An exposed methionine on a helix of monomethylamine corrinoid protein 2 (mtmC2) marked the site of this design. It lay in a hydrophobic patch near an acidic loop, facing an antibody Fv. Every structure and binding effect described here was predicted by computation, not measured.

Target sequence: MTNTEIFNKLTNAIVTQDIAGCAKLTQEALDAGISPLDIITKGLSPGMKIIGDKFEAAEIFLPQIMMSGKAMSSAMEILTPELEKTKVEGEEGTGLAITFVAEGDIHDIGHRLVTTMLGANGFDILDLGVDVLNETVIEEAAKRKGQKIILVGSALMTTSMLGQKDLMDRLREENLRDSVKCMFGGAPVSDKWIDEIGADATAENAAEAAKVALNVMK

Starting Fv: VH: QVQLVESGGGVVQPGRSLRLSCAASGFTFSRYAMHWVRQAPGKGLEWVAVISFHGDYKYSVDSVKGRFTISRDNSKNTLFLQMNSLRAEDTAVYYCARYYDYSDAFDVWGQGTTVTVSS VL: QSVLTQPPSVSAAPGQKVTISCSGSSSNIGKNYVYWYQQLPGTAPKLLIYDNNKRPSGIPDRFSGSKSGTSTTLGITGLQTGDEADYYCGAWDSSLSAWVFGGGTKLTVL

Structure prediction before any mutation:
């Protein structure tokens, strides 16, 4: 089975809520020597994007997106230990990544992936979870003023993005904007949006997010 | 100390309505999808409905679609099931259940509240 | 007619071992993880096994789960009178887009 065939099967397993099949294909891909990163970025994440687009378009409903999320989570349960084996011991002061999903109504499918990739790339992690109020993010950043901090927020839905602007406005109001770097991602987030709200960066996927975060923190 | 407590059950005639409540405590309610599962007398379990974290997304099984509405009030840590146009076959113990993403399972259940639909 | 098929009852003496079977199809057990719930008389169901063979915190290791093909089995060793309960298997069914359960197995400890 070619790598392209494996990636297409992984994508389809996510889209069709084939939880056991997704876990099995993930292990087969590892056994075939495919890197955990390639499995995520070329097989799994494309499936989640498809399912997110279908959910937003009302082509599928809450149970299906929940179960596609479980398929992703079952694959990540296998991949997370493998990613940790390849963790590069970071130079002192890589930084603290404060990760969160802005206020929203979908469980944290992409958030855990981004958090895992940041940790694997040497960041210390403060994972605030989902449905995080901007005030909570501000409080955690203020507690740690003087530390090397990147705020990493995720959105799955377009309506979740408006809170990113509010967060940037509040960081400026609280005189914290220069104390932190700010990166936002998710399917609806664009470079134009990042420029509009005055944030530092965006990324197309979790693997890119880790690379971009490292560059921003230099 | 994680706990779910249902209330609002009773005996009603067919065609009538009931509203069930489920009070949650000991966990951050707004971070979980919540479900209703029912059990007819002497029968097994039947999944009924699910609601997302903020209540923007809901889904019910076909047998109750259009008659039952799941809802939640996160400020009061309370899950609801509005049951309209009740039928004899809706007679059951109704459980609220927490769905835990990591185990993909109903990991916390309430004690249940009994709904009896008879003339 | 439950989507998942369980024997209606099983029995064994205290200290013995028992297994409870659950049969499904390629759209549920064959594709998806299986779960077991214990329901003691007059009480709510309790999660006993998740993801085929994992135990939540507080569930003793004398409870075990396994899955093969479209079937799953709950194993209970060192039976105690307190194990007398109804046991249900559960799974997501991809064709029905619903969580489905077995009809239940009553365990009697003689």
């Amino acid at each position: 089975m070619t790598n392209t065939e494996i990636f297409n099967k992984l994508t389809n397993a996510i889209v069709t809520q084939d939880i056991a099949g997704c876990a099995k294909l993930t292990q087969e891909a590892l056994d075939a020597g495919i890197s955990p990163l390639d499995i995520i970025t070329k097989g799994l994440s494309p499936g989640m994007k498809i399912i997110g687009d279908k959910f937003e378009a009302a082509e599928i409903f809450l149970p299906q997106i929940m179960m596609s999320g479980k398929a992703m989570s079952s694959a990540m349960e296998i991949l997370t230990p493998e990613l940790e084996k390849t963790k590069v011991e970071g130079e002192e002061g890589t930084g603290l990544a404060i990760t969160f999903v802005a206020e929203g109504d979908i469980h944290d499918i992409g958030h855990r992936l981004v958090t895992t990739m940041l940790g694997a790339n040497g960041f210390d992690i403060l994972d605030l979870g989902v449905d995080v109020l901007n005030e909570t993010v501000i409080e955690e950043a203020a507690k740690r003023k003087g530390q090397k901090i990147i705020l990493v927020g995720s959105a799955l839905m377009t309506t979740s993005m408006l809170g990113q602007k509010d967060l940037m406005d509040r960081l400026r109001e609280e005189n914290l904007r220069d104390s932190v770097k700010c990166m936002f991602g998710g399917a609806p987030v664009s470079d134009k949006w990042i420029d509009e709200i005055g944030a530092d960066a965006t990324a197309e996927n979790a693997a890119e997010a880790a690379k971009v975060a490292l560059n921003v923190m230099k | 100390q994680v706990q779910l407590v249902e209330s609002g059950g009773g005996v009603v005639q067919p065609g009538r309505s009931l509203r069930l409540s489920c009070a949650a405590s000991g966990f951050t309610f707004s971070r979980y999808a919540m479900h209703w599962v029912r059990q007819a007398p002497g029968k097994g379990l039947e999944w009924v409905a699910v609601i997302s974290f903020h209540g923007d997304y809901k889904y019910s099984v076909d047998s109750v679609k259009g008659r039952f509405t799941i809802s939640r009030d996160n400020s009061k840590n309370t899950l609801f099931l509005q049951m309209n146009s009740l039928r004899a076959e809706d007679t059951a113990v109704y459980y609220c259940a927490r769905y835990y993403d990591y185990s993909d399972a109903f990991d916390v259940w309430g004690q249940g509240t009994t709904v009896t639909v008879s003339s | 007619q439950s989507v998942l098929t369980q024997p209606p009852s099983v029995s064994a003496a205290p200290g013995q071992k028992v297994t409870i079977s659950c049969s499904g199809s390629s759209s549920n057990i064959g594709k998806n993880y299986v779960y077991w719930y214990q329901q003691l008389p007059g009480t709510a169901p309790k999660l006993l096994i998740y993801d085929n063979n994992k135990r939540p915190s507080g569930i003793p290791d004398r409870f075990s789960g396994s899955k093969s093909g479209t079937s799953t089995t709950l194993g209970i060793t060192g039976l105690q009178t307190g194990d007398e309960a109804d046991y249900y298997c559960g799974a997501w069914d991809s064709s029905l887009s619903a969580w489905v359960f077995g009809g239940g197995t009553k365990l009697t400890v003689l």

The prefixes H: and L: mark the antibody's heavy and light chains, each numbered sequentially. Unprefixed residues, such as that methionine, M66, belong to the target.

## Step 1: H:54 and H:104

The first replacements were H to K at position H:54 and D to G at H:104. The histidine had hydrogen-bonded to G104, D105 and D131, while the aspartate lay against K70. Predicted affinity rose, and this design became the current lead. Both new residues only grazed the target, but L:W99 gained contact with M66. That hydrophobic contact may have helped, though neither replacement was tested alone.

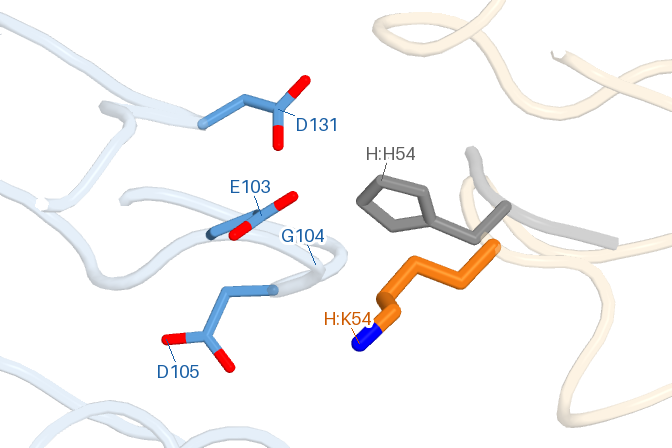
H to K at H:54 beside E103, G104, D105 and D131, with the old side chain gray, the new one orange and target residues blue. Only one of the repeated predictions is pictured each time, with dashes for its possible hydrogen bonds; the text counts only contacts that most of the models share.

## Step 2: H:51, H:57, H:101 and L:33

This step combined I to L at H:51, Y to F at H:57, D to L at H:101 and Y to M at L:33. H:Y57 had rested on F55 and L62, and L:Y33 on I19, K70 and S74; the isoleucine only brushed L62, and the aspartate K70. The variant ranked far lower than the current lead. It could not be placed reliably on the target, so no particular contact explained the loss.

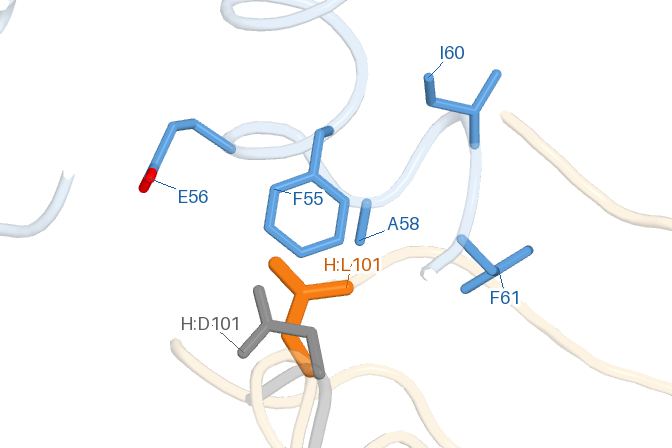
D to L at H:101 near F55, E56, I60 and F61, with the old binder superimposed on the new pose.

## Step 3: H:54, H:100 and H:101

K to H at H:54 accompanied Y to S at H:100 and D to F at H:101. The lysine had grazed E103 and G104 and the aspartate K70, while the tyrosine had no stable contact. The combination was predicted to weaken binding and was dropped. Yet H:H54 hydrogen-bonded to G104 and D105, and H:F101 met G69, K70, S73 and R112. These gains left the result unexplained; perhaps the tyrosine had supported its own loop.

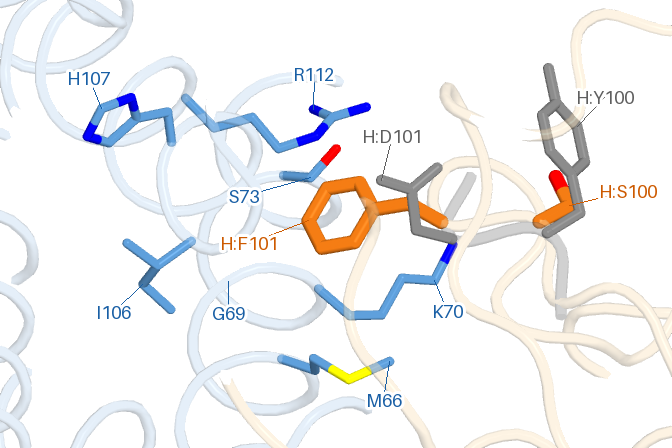
D to F at H:101 and Y to S at H:100, shown with G69, K70, S73 and R112.

## Step 4: H:31, H:35, H:52 and L:33

The replacements were R to Y at H:31, H to M at H:35, S to W at H:52 and Y to L at L:33. The arginine had lacked lasting contacts, the histidine brushed M66, the serine touched L62, and the tyrosine spanned I19, K70 and S74. Predicted affinity fell sharply, and the current lead stood. H:W52 reached L62, M66 and I106, but L:L33 kept only I19, and L:S97 lost its hydrogen bond to Q64. Losing the broad tyrosine ring or crowding H:52 could have been responsible.

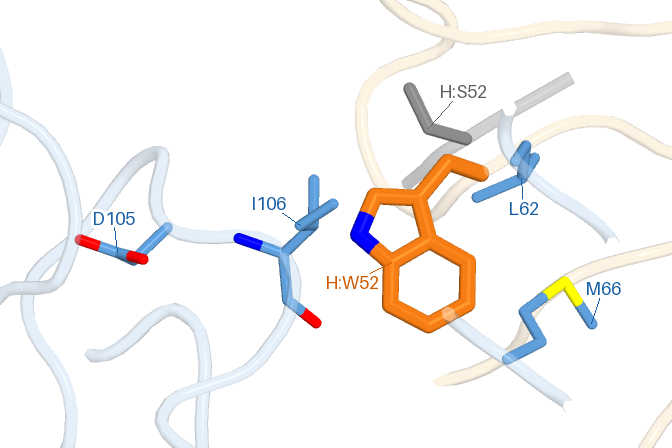
S to W at H:52 among L62, M66, D105 and I106.

## Step 5: H:54 and H:56

K to H at H:54 was paired with D to S at H:56. The lysine had skimmed E103 and G104; the aspartate had no regular partner. The ranking hardly moved, and neither replacement was kept. H:H54 formed hydrogen bonds to E103 and D131, which may have done little more than replace bonds to water.

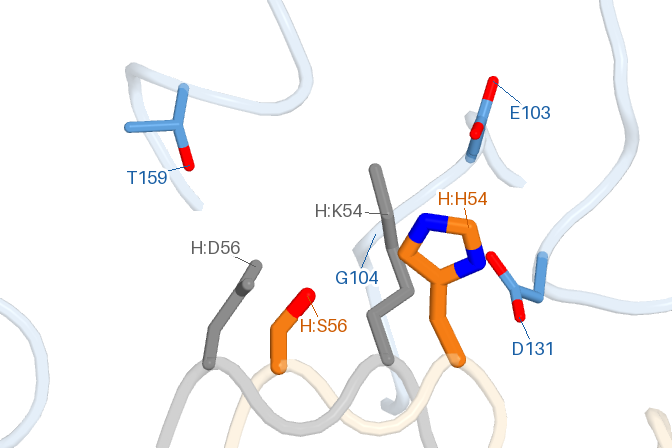
K to H at H:54 and D to S at H:56, with E103, G104, D131 and T159.

## Step 6: H:50 and H:54

Here V to I at H:50 joined K to H at H:54. The valine had sat against L62 and M66, the lysine loosely beside E103 and G104. This variant was predicted to bind more weakly and was set aside. H:I50 added P63 and H:H54 lay against L156, but L:W99 lost M66. The extra carbon may have disturbed an already snug fit.

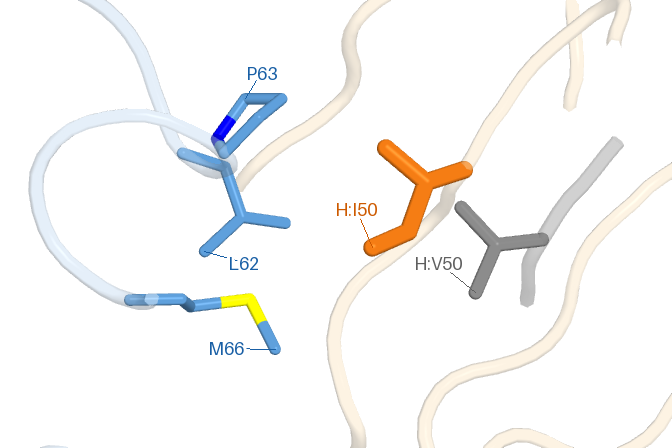
V to I at H:50 against L62, P63 and M66.

## Step 7: H:31, H:33, H:54 and L:90

This step made R to S at H:31, A to V at H:33, K to H at H:54 and G to Q at L:90. The alanine had scarcely reached M66 and the lysine E103 and G104; the other two had no stable contacts. The design was predicted to bind more tightly and became the current lead. H:V33 pressed on M66, and H:H54 hydrogen-bonded to D105 and D131, while H:S31 and L:Q90 found no steady partners. Valine plausibly filled space beside the methionine, although its contribution was not isolated.

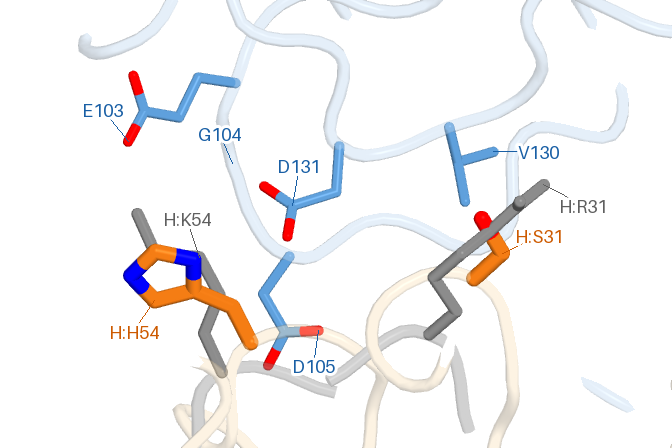
K to H at H:54 and R to S at H:31, with G104, D105, V130 and D131.

## Step 8: H:54

A lone replacement, H to S at H:54, removed a residue that contacted G104, D105 and D131. Predicted affinity held level, so histidine stayed. The serine hydrogen-bonded to D105 and H:S30 picked up D131, suggesting that this loop accepted alternative polar partners.

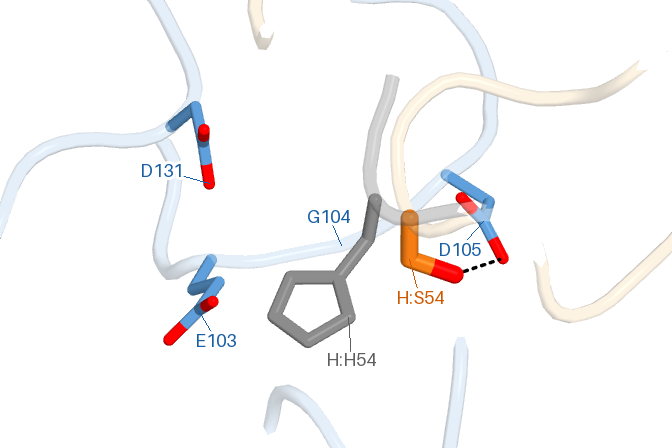
H to S at H:54 beside E103, G104, D105 and D131.

## Step 9: H:101 and L:32

D to F at H:101 came with N to M at L:32. In the current lead, the aspartate formed a salt bridge with R112, and the asparagine brushed Q17 and I19. The variant was predicted to bind about equally well and was not adopted. H:F101 settled on M66 and G69, and L:M32 on Q17 and I19. The added packing may have offset the lost charge pair.

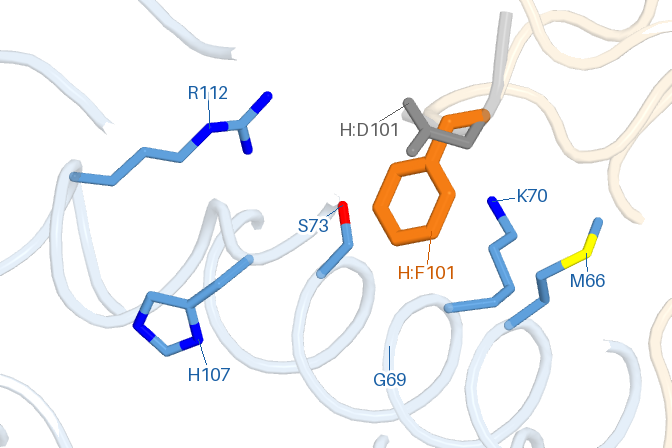
D to F at H:101 with M66, G69, K70 and R112.

## Step 10: L:91

A to S at L:91 altered a residue with no steady hold on the target. The ranking was essentially unchanged, and alanine remained. Serine also made no lasting contact, and new packing elsewhere, on I19, D108 and R112, apparently added little.

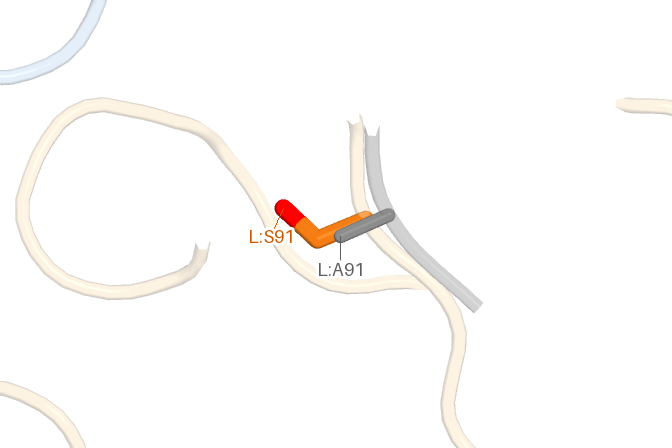
A to S at L:91, with no target residue near enough to draw.

## Step 11: H:30 and H:104

S to R at H:30 was combined with G to A at H:104. The serine had just reached D131; the glycine had no stable contact. Predicted affinity rose slightly, making this the current lead. H:R30 formed a salt bridge with D131, and H:A104 leaned on K70. Either the complementary charge or the added methyl group could have supplied the small gain.

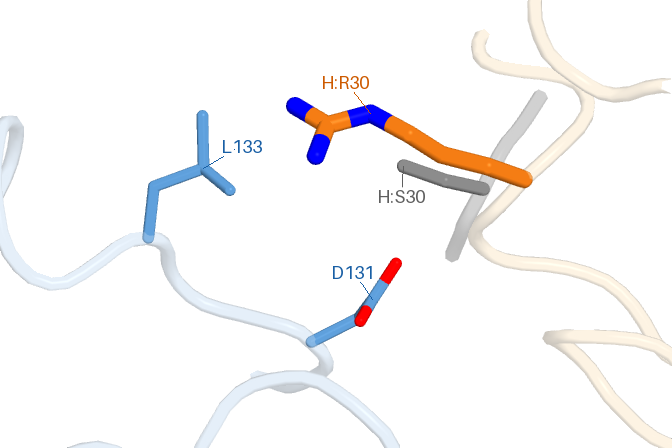
S to R at H:30 near D131 and L133.

## Step 12: H:52 and L:92

The replacements were S to V at H:52, which touched L62, and W to V at L:92, which covered P63 and M67. The pair was predicted to bind worse and was discarded. H:V52 added I106 and L:V92 kept both partners, but H:V50 lost M66, H:H54 lost E103 and H:A104 lost K70. A smaller cover over the helix, or more bulk at H:52, may have shifted the fit.

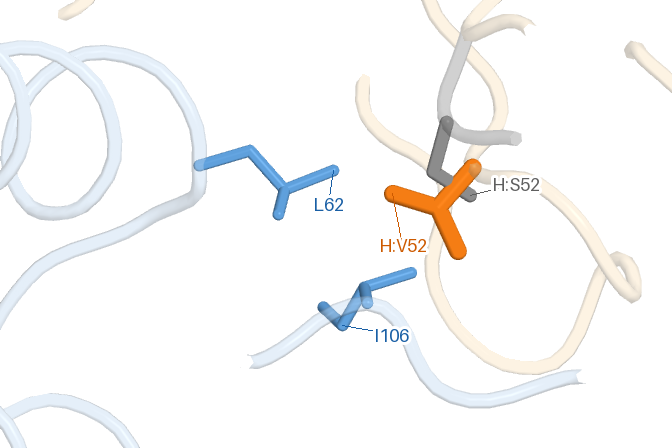
S to V at H:52 beside L62 and I106.

## Step 13: H:30 and H:53

R to S at H:30 accompanied F to Y at H:53. The arginine had paired with D131, and the phenylalanine lay on D105. Predicted binding changed little, leaving the current lead in place. H:Y53 stretched along I106 to I109 and hydrogen-bonded to H107, while H:S30 touched I106. These gains may have balanced losing the salt bridge and the contact of H:V33 with M66.

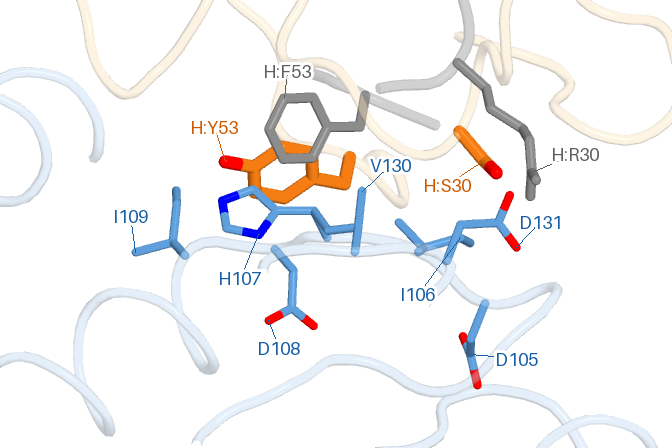
F to Y at H:53 and R to S at H:30, with D105 through I109 and D131.

## Step 14: H:53 and H:54

F to Y at H:53 was tried with H to S at H:54. The phenylalanine had touched D105, and the histidine E103, G104 and D131. The variant ranked about level with the current lead, which was retained. H:Y53 contacted D105 and V130, while H:S54 had no stable partner, again suggesting that the histidine's hydrogen bonds were dispensable.

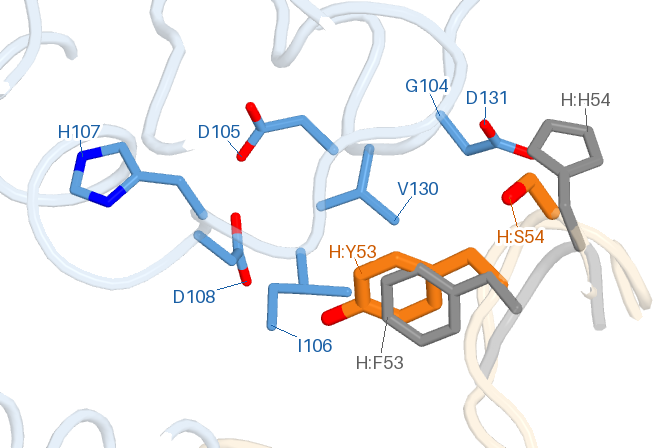
F to Y at H:53 and H to S at H:54, with G104, D105, V130 and D131.

## What the predictions favored

The best design came from step 11 and ranked far higher than the start, with a moderately confident predicted interface. Its net replacements were S to R at H:30, R to S at H:31, A to V at H:33, D to A at H:104 and G to Q at L:90.

Final Fv: VH: QVQLVESGGGVVQPGRSLRLSCAASGFTFRSYVMHWVRQAPGKGLEWVAVISFHGDYKYSVDSVKGRFTISRDNSKNTLFLQMNSLRAEDTAVYYCARYYDYSAAFDVWGQGTTVTVSS VL: QSVLTQPPSVSAAPGQKVTISCSGSSSNIGKNYVYWYQQLPGTAPKLLIYDNNKRPSGIPDRFSGSKSGTSTTLGITGLQTGDEADYYCQAWDSSLSAWVFGGGTKLTVL

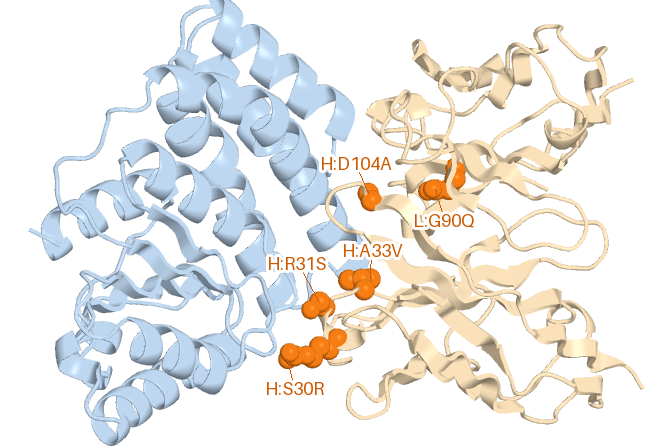
The final complex, with the target pale blue, the binder pale orange and side chains that differ from the start as orange spheres.

The predictions favored close hydrophobic cover of L62, P63, M66 and M67, provided by valines at H:33 and H:50, tyrosines at H:57 and H:59, and tryptophans at L:92 and L:99. Around K70 they favored tyrosine at L:33 and a small, uncharged residue at H:104. The acidic loop tolerated histidine or serine at H:54 and phenylalanine or tyrosine at H:53, while arginine at H:30 offered at most a small predicted benefit opposite D131. The changes to avoid, each inferred from combined replacements, were enlarging H:50 or H:52 and removing the aromatic rings at L:33, L:92 or H:100.